The target is a DUF4240 domain-containing protein from Bacillus, or possibly one domain of it. Its site is a helical surface that mixes hydrophobic and charged side chains, and the binder is an antibody Fv.

Target sequence: MFKQFWAWIKGEKMDQNLDFGPIISKSEINEELKKKIMHLETTAEELCIKYQAIYKDPFEKKGKRNLQLWTARDIDGDESNQLTSSQCLEAEYRSLIAIDYEGEPKLDEGFYRCTIELWYYYQGFSHNSGTGHLYISSVNQLEEEITETLELLLNES

Starting Fv: VH: EVQLVQSGAEVKKPGSSVKVSCKASGGSSILLYDSWVRQAPGQGLEWMGVIIPHFDTTNYAQKFQGRVTITADESTSTAYMELSSLRSEDTAVYYCARQSFLSVEDAQTYWGQGTLVTVSS VL: NFMLTQPHSVSESPGKTVTISCTRSSGSIRLFSFQWYQQRPGSAPTTVIYEGTQRPSGVPDRFSGSIDSSSNSASLTISGLKTEDEADYYCQSYDYVLNYGVFGGGTKLTVL

Modelled complex:
Amino acid sequence: MFKQFWAWIKGEKMDQNLDFGPIISKSEINEELKKKIMHLETTAEELCIKYQAIYKDPFEKKGKRNLQLWTARDIDGDESNQLTSSQCLEAEYRSLIAIDYEGEPKLDEGFYRCTIELWYYYQGFSHNSGTGHLYISSVNQLEEEITETLELLLNES
Amino acid sequence: EVQLVQSGAEVKKPGSSVKVSCKASGGSSILLYDSWVRQAPGQGLEWMGVIIPHFDTTNYAQKFQGRVTITADESTSTAYMELSSLRSEDTAVYYCARQSFLSVEDAQTYWGQGTLVTVSS
Amino acid sequence: NFMLTQPHSVSESPGKTVTISCTRSSGSIRLFSFQWYQQRPGSAPTTVIYEGTQRPSGVPDRFSGSIDSSSNSASLTISGLKTEDEADYYCQSYDYVLNYGVFGGGTKLTVL
């Protein structure tokens, strides 16, 4: 369940099997799309606050302390809290929700418990350069992914 | 569509207890917050407490701590609110209200029709 | 432990627009759920806005909700007022951490 963040960090796995959302063609990369991505990421931030609050006590009852959900961004694997959604059409920009907590099962160093990918703008050396991956296309899908992920983590022994 | 149907009006003596039921039909969300709310004659809405069956959680407003008990029977889709040690100021209409915090499905608050409880000597 | 403050009453003419405010006394209004309910005399409340801005199916689009973080307040806006909109309106917030709900005092809307 935590494979997506590791793949995203290592880059090579991020190129493989990223088949969770629609591919956005070069002709669809425009200002209207940028506004949709910025809205999605803002909504994700709000939903992180909401679902962290809802699930915090249930997680603690299972010995899973300090549940955190937040949005994280990187350019070509270089994560920075200085990145904002306005940069979502910069080359190799990626956004995701990260999920973490303290407790069992023990997590290997350098991993979050789970990630939910939102957007990736690919600018590599292949024919697919200048395309995007929109992993979550609606608020409904985003809430479903968050709740399903939290339920899996909550019941993980 | 969710429908909430409450038990009928009751007249109670001071010092007694009342148990109001709220039967739900429809809906499919697992993250349900079943609240109880009362409204005294000519007054506003007053939150009493909540039960969240999925998390096995209840909580009550401080004003009602020790006098209110909220329970649920998932097999019959029915929630209950019991208020003990009744006083005349407990005369009110009692509502059940169901909410899911999933903003895109059936996430609105649904209200029961209300149950009038009159406490008189 | 916070309060929600609403005006006692508002009035406006048919066809006009009214805005009912609801101010949260402490804690950010953006961090918790927020609802608006309509209650006509002798009837149970019904939801006109949930999660601050969302409109249930069947509620006319002339009802809208908004959140203003700078004033820590929510607003219910009713455009194209009709006489049937005359009712009491309650805001409510729910604290997901404490599992505790709070109602505003209610606003009586009169359509003149």
């Amino acid at each position: 369940m935590f494979k997506q963040f590791w793949a995203w960090i290592k880059g090579e796995k991020m190129d493989q099997n990223l088949d969770f959302g629609p591919i956005i063609s070069k002709s669809e990369i425009n200002e209207e799309l940028k506004k949709k991505i910025m809205h999605l990421e803002t909504t994700a931030e709000e939903l992180c606050i909401k679902y962290q609050a809802i699930y915090k006590d249930p997680f603690e009852k299972k010995g899973k302390r300090n549940l955190q959900l937040w949005t994280a961004r990187d350019i070509d694997g270089d994560e920075s809290n200085q990145l904002t959604s306005s940069q979502c059409l910069e080359a190799e920009y990626r956004s995701l929700i990260a999920i973490d907590y303290e407790g069992e099962p023990k997590l290997d160093e350098g991993f979050y418990r789970c990630t939910i990918e939102l957007w990736y703008y690919y600018q590599g050396f292949s024919h697919n350069s200048g395309t995007g991956h929109l992993y979550i296309s609606s608020v409904n899908q985003l809430e479903e992914e968050i709740t399903e992920t939290l339920e899996l983590l909550l019941n993980e022994s | 569509e969710v429908q909430l149907v409450q038990s009928g009006a009751e007249v109670k003596k001071p010092g007694s207890s009342v148990k109001v039921s709220c039967k739900a039909s429809g809906g499919s969300s697992i993250l349900l917050y079943d609240s109880w709310v009362r409204q005294a004659p000519g007054q506003g809405l007053e939150w009493m407490g909540v039960i969240i069956p999925h998390f096995d959680t209840t909580n009550y407003a401080q004003k009602f701590q020790g006098r209110v008990t909220i329970t649920a029977d998932e097999s019959t889709s029915t929630a209950y609110m019991e208020l003990s040690s009744l006083r005349s100021e407990d005369t009110a209409v009692y509502y059940c209200a169901r909410q899911s915090f999933l903003s895109v499905e059936d996430a609105q608050t649904y209200w029961g029709q209300g149950t009038l409880v009159t406490v008189s000597s | 432990n916070f309060m929600l403050t609403q005006p006692h009453s508002v009035s406006e003419s048919p066809g006009k627009t009214v805005t009912i405010s609801c101010t949260r006394s402490s804690g950010s209004i953006r961090l918790f759920s927020f609802q608006w309910y309509q209650q006509r005399p002798g009837s149970a409340p019904t939801t006109v806005i949930y999660e601050g801005t969302q409109r249930p199916s069947g509620v006319p689009d002339r009802f809208s909700g908004s959140i203003d973080s700078s004033s820590n307040s929510a607003s219910l806006t009713i455009s194209g007022l009709k006489t049937e909109d005359e009712a009491d309106y309650y805001c409510q917030s729910y604290d997901y951490v404490l599992n505790y709900g709070v109602f505003g005092g209610g606003t009586k809307l009169t359509v003149l």

Residues are numbered sequentially along each chain, not by an antibody scheme, and binder residues are labelled VH or VL. All structures and binding outcomes here are computational predictions, and none has been measured.

## Variant 1: VL position 30

The swap is R to E at VL position 30, reversing the charge of a residue with no consistent target contact in the starting design. The predicted hold on the target is neither tighter nor looser, so the start remains the running best. The glutamate also finds no lasting partner, which may explain the indifference.

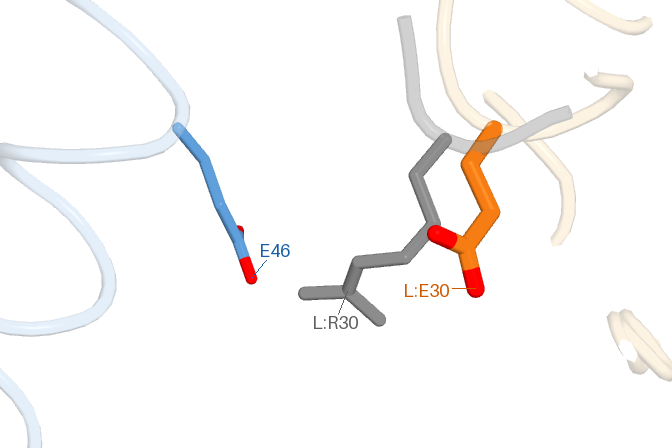
R to E at VL position 30, with the old side chain in gray, the new one in orange and target E46 in blue. Here and below, any dashes link polar atoms that lie close in one sampled model; a bond that most other predictions lack is treated as absent in the text.

## Variant 2: VL position 97

V to A at VL position 97 trims a side chain resting against target A53. Per the model, this probably enhances recognition greatly, and the variant becomes the running best. The alanine still meets A53, and VH L102 gains contact with target E143. A smaller residue may let the Fv seat better, though these contacts hardly explain so large a gain.

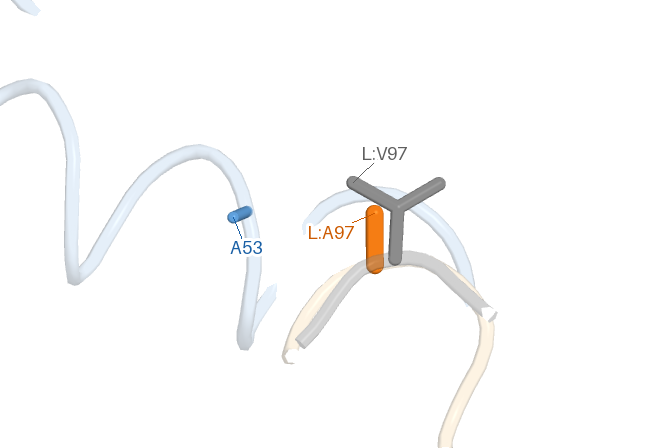
V to A at VL position 97, beside target A53.

## Variant 3: VH position 56

D to Y at VH position 56 replaces an aspartate that grazes target K61. The variant is predicted to underperform the running best and is set aside. The tyrosine has no stable contact, and VH L102 loses target E143. The acid may offer a weak attraction to the lysine that a neutral ring cannot.

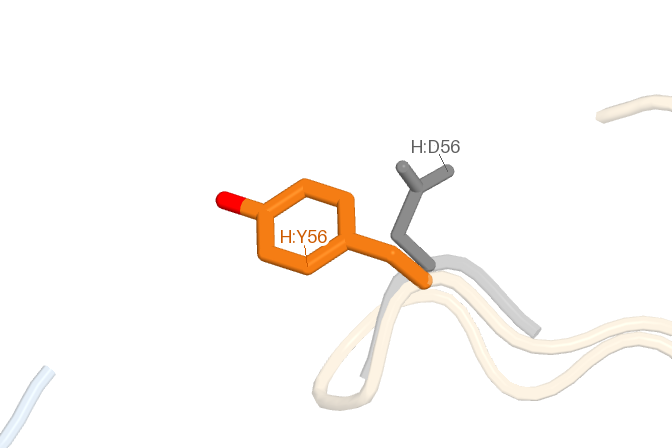
D to Y at VH position 56, with the earlier binder overlaid on the new pose.

## Variant 4: VH position 104

V to L at VH position 104 lengthens a residue that lies against target N140 and makes a backbone hydrogen bond with target E143. Binding is expected to be on par with the running best's, and the swap is not kept. The leucine touches target N140 and E144, and its backbone hydrogen bond is with N140, apparently an even exchange.

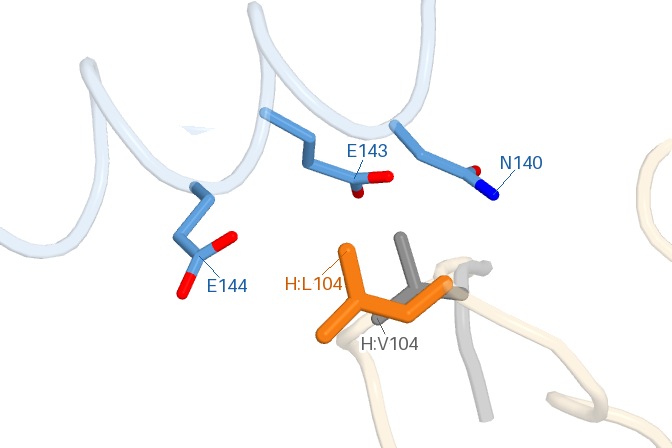
V to L at VH position 104, near target N140, E143 and E144.

## Variant 5: VH position 55

F to Q at VH position 55 puts a polar amide where a ring nestles against target I54, Y55 and P58. The modelled binding is likely far looser than the running best's, so phenylalanine stays. The variant cannot be placed reliably on the target, leaving its contacts unknown. Glutamine is presumably a poor cover for this largely hydrophobic patch.

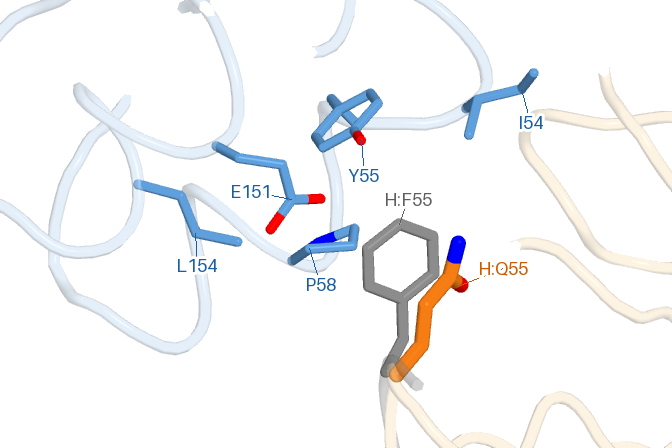
F to Q at VH position 55, overlaid on the earlier pose, with target I54, Y55, P58, E151 and L154.

## Variant 6: VH position 102

The swap is L to P at VH position 102, in CDR-H3, where leucine contacts target Y51 and E143. The predicted hold is tighter, making this the running best. Proline sits against target E143, E144 and T147. Meanwhile, VH F101 loses its backbone hydrogen bond with target K50, VH S103 its hydrogen bond with target E143, and VH V104 its close contact with target N140. Proline restricts the backbone and may favor a loop shape that outweighs those losses.

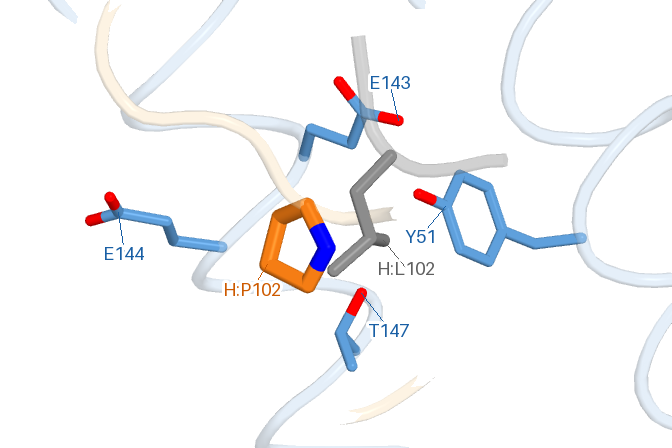
L to P at VH position 102, among target Y51, E143, E144 and T147.

## Variant 7: VH position 31

L to W at VH position 31 enlarges a side chain that leans on target Y55. Per the model, this probably impairs recognition, and leucine is retained. The pose shifts, leaving tryptophan without a consistent partner. VH F101 gains target T147, but VL R30 loses the salt bridge it makes with target E46 in the running best. The indole may be too bulky for the space beside Y55.

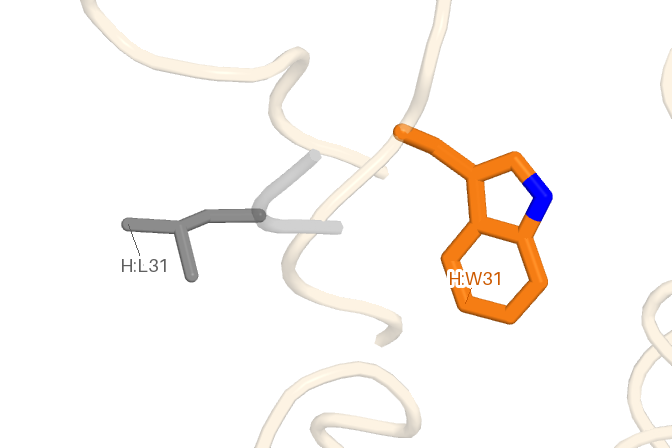
L to W at VH position 31, with the earlier binder overlaid on the new pose.

## Variant 8: VH position 54

H to N at VH position 54 replaces a histidine that both lies against target E151 and hydrogen-bonds to it. The variant is predicted to underperform the running best by a wide margin and is dropped. Its pose is too uncertain to assign contacts. Asparagine can also donate hydrogen bonds, so the reach and shape of the imidazole may be what matters.

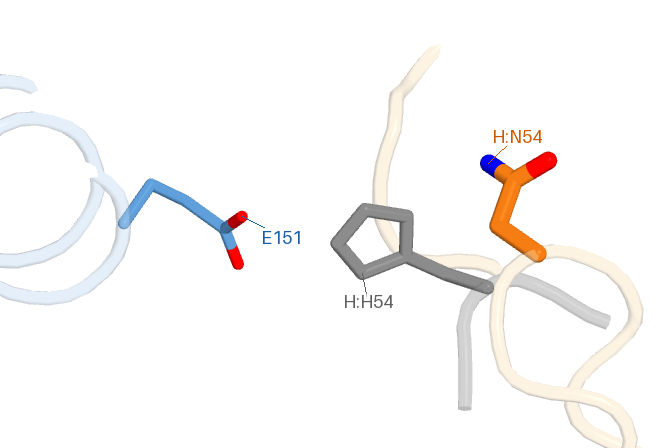
H to N at VH position 54, overlaid on the earlier pose beside target E151.

## Variant 9: VL position 96

Y to N at VL position 96 removes a ring spanning target K50, A53 and I54. Binding is expected to be weaker than the running best's, and tyrosine stays. Of the three, asparagine reaches only I54. VL R30 gains target I49 but loses its salt bridge with target E46, while VL F32 gains target T43 and E46. These gains seemingly cannot replace the ring's broad coverage and the bridge.

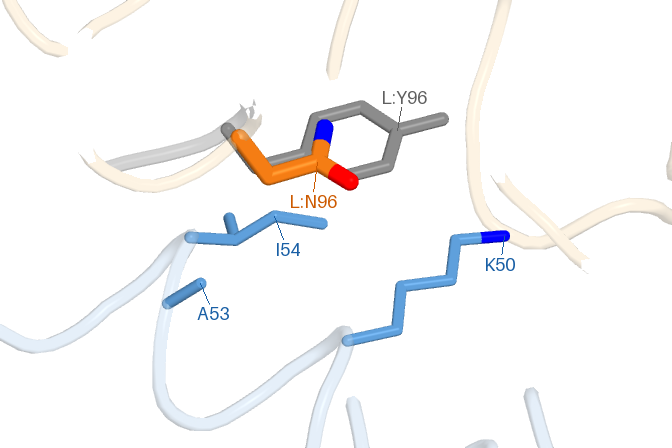
Y to N at VL position 96, facing target K50, A53 and I54.

## Variant 10: VH position 103

S to T at VH position 103 adds a methyl group to a residue that only brushes target N140. Computed binding is likely on par with that of the running best, which stands. Threonine hydrogen-bonds to target E143, while the salt bridge between VL R30 and target E46 disappears. The two changes may cancel.

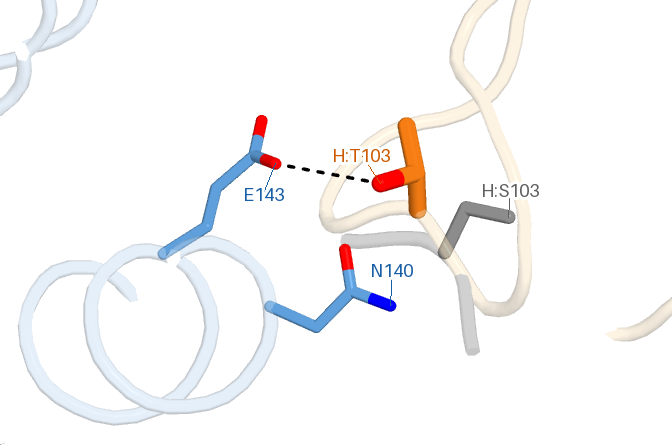
S to T at VH position 103, near target N140 and E143.

## Variant 11: VL position 31

The swap is L to I at VL position 31, where leucine rests on target I49. The predicted hold is tighter, and the variant becomes the running best. Isoleucine contacts target E46, VL R30 takes over target I49, and VL F32 gains target T43 and E46. Branching nearer the backbone may settle CDR-L1 more fully along this helix.

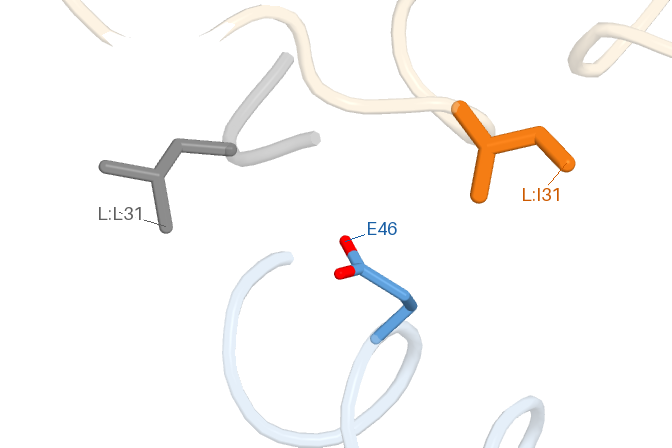
L to I at VL position 31, near target E46, with the earlier binder overlaid on the new pose.

## Variant 12: VH position 101

F to R at VH position 101 puts a positive charge in place of a ring lying against target K50. Per the model, this probably impairs recognition, so it is not carried forward. The arginine contacts target T147 instead. A ring can cover the hydrocarbon stem of a lysine, whereas arginine may be repelled by its charge.

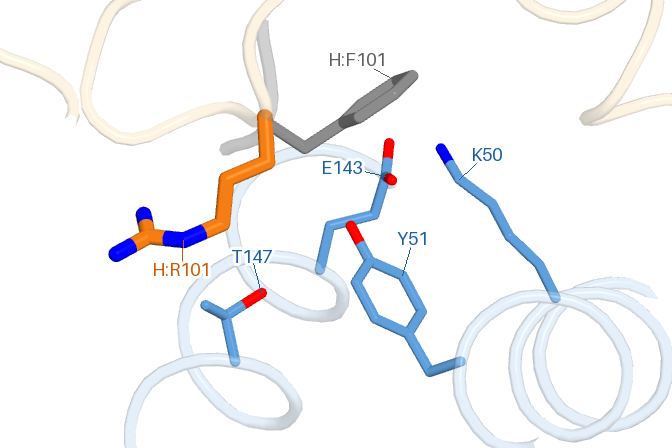
F to R at VH position 101, among target K50, Y51, E143 and T147.

## Variant 13: VH position 103

S to T at VH position 103 recurs, now alongside VL I31, with the serine skimming target N140 and E144. The variant is predicted to match the running best and is not kept. Threonine makes only marginal contact with N140, while VH F101 gains target Y51 and I54. Those additions bring no evident benefit, and either small hydroxyl residue seems acceptable.

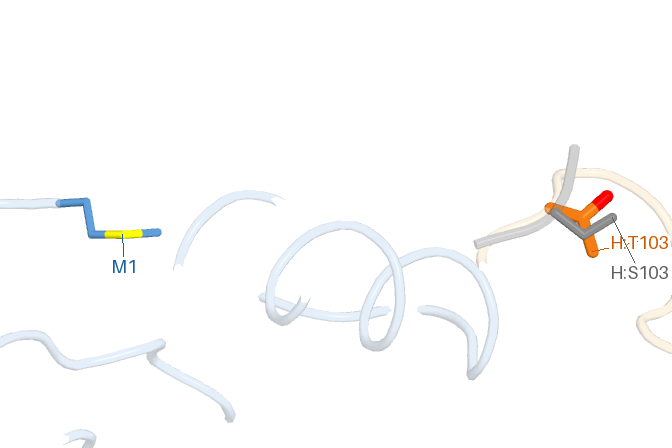
S to T at VH position 103, with target M1.

## Variant 14: VH position 104

V to T at VH position 104 introduces a hydroxyl where valine now only grazes target N140. Expected binding is on par with the running best's, and valine remains. Threonine touches N140 just as lightly. Together with the leucine variant, this suggests that the position depends little on its side chain.

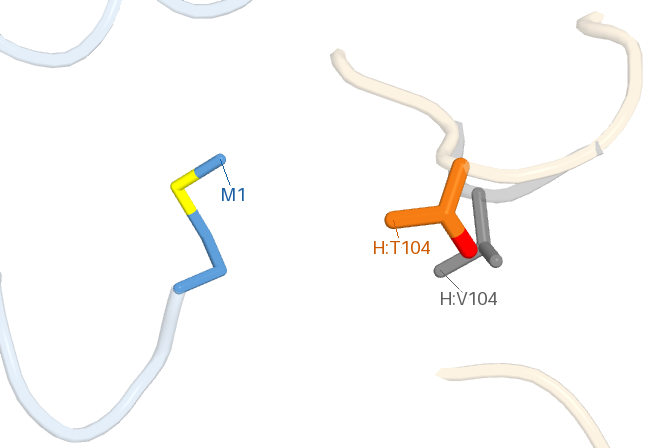
V to T at VH position 104, with target M1.

## Variant 15: VL position 96

Y to S at VL position 96 shrinks the side chain covering target K50, A53 and I54. Modelled binding is likely far looser than the running best's, and the swap is dropped. Serine keeps A53 and I54 but not K50, while VL F32 picks up K50 and loses target V139. As with asparagine, a small polar residue probably cannot supply the ring's surface, although the two swaps are made in different backgrounds.

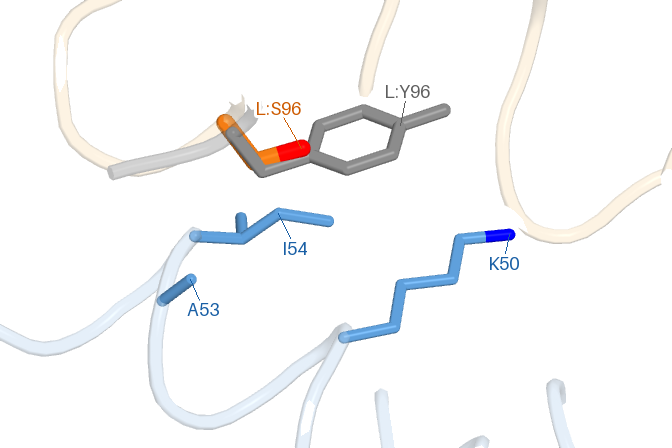
Y to S at VL position 96, facing target K50, A53 and I54.

## The final design

The best design overall is variant 11, which carries V to A at VL position 97, L to P at VH position 102 and L to I at VL position 31. It is predicted to bind far better than the start, and its interface is modelled with confidence.

Final Fv: VH: EVQLVQSGAEVKKPGSSVKVSCKASGGSSILLYDSWVRQAPGQGLEWMGVIIPHFDTTNYAQKFQGRVTITADESTSTAYMELSSLRSEDTAVYYCARQSFPSVEDAQTYWGQGTLVTVSS VL: NFMLTQPHSVSESPGKTVTISCTRSSGSIRIFSFQWYQQRPGSAPTTVIYEGTQRPSGVPDRFSGSIDSSSNSASLTISGLKTEDEADYYCQSYDYALNYGVFGGGTKLTVL

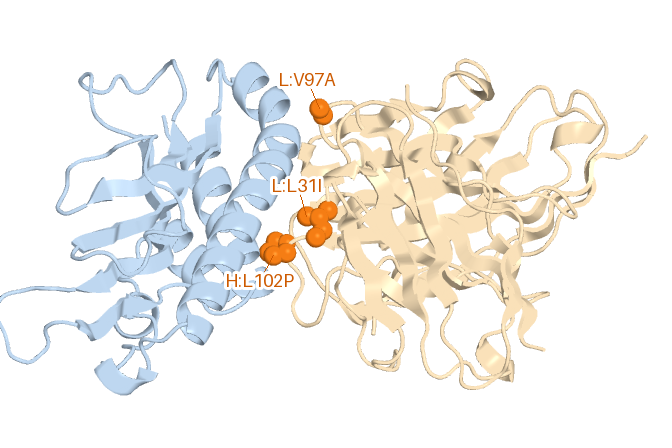
The final complex, with the target in pale blue, the binder in pale orange and side chains that differ from the start as orange spheres.

## What this target wants from a binder

The predictions favor aromatic rings along the target helix from K50 to P58: VH F55 against I54, Y55 and P58, VL Y96 across K50, A53 and I54, and VH F101 on K50. They also strongly favor histidine over asparagine at VH position 54, opposite target E151. Around these anchors, the preferred residues are a small alanine at VL 97, a rigid proline at VH 102, a β-branched isoleucine at VL 31 and a medium-sized leucine at VH 31.

The final model also has salt bridges from VL R30 to target E46 and from VL E51 to target K50, with VL F32 covering target T43, E46, L47 and V139, but no variant isolates these contributions. VH positions 103 and 104 tolerate the conservative swaps tried. The predictions argue against polar or charged replacements for the aromatic anchors, tryptophan at VH 31, and tyrosine in place of VH D56.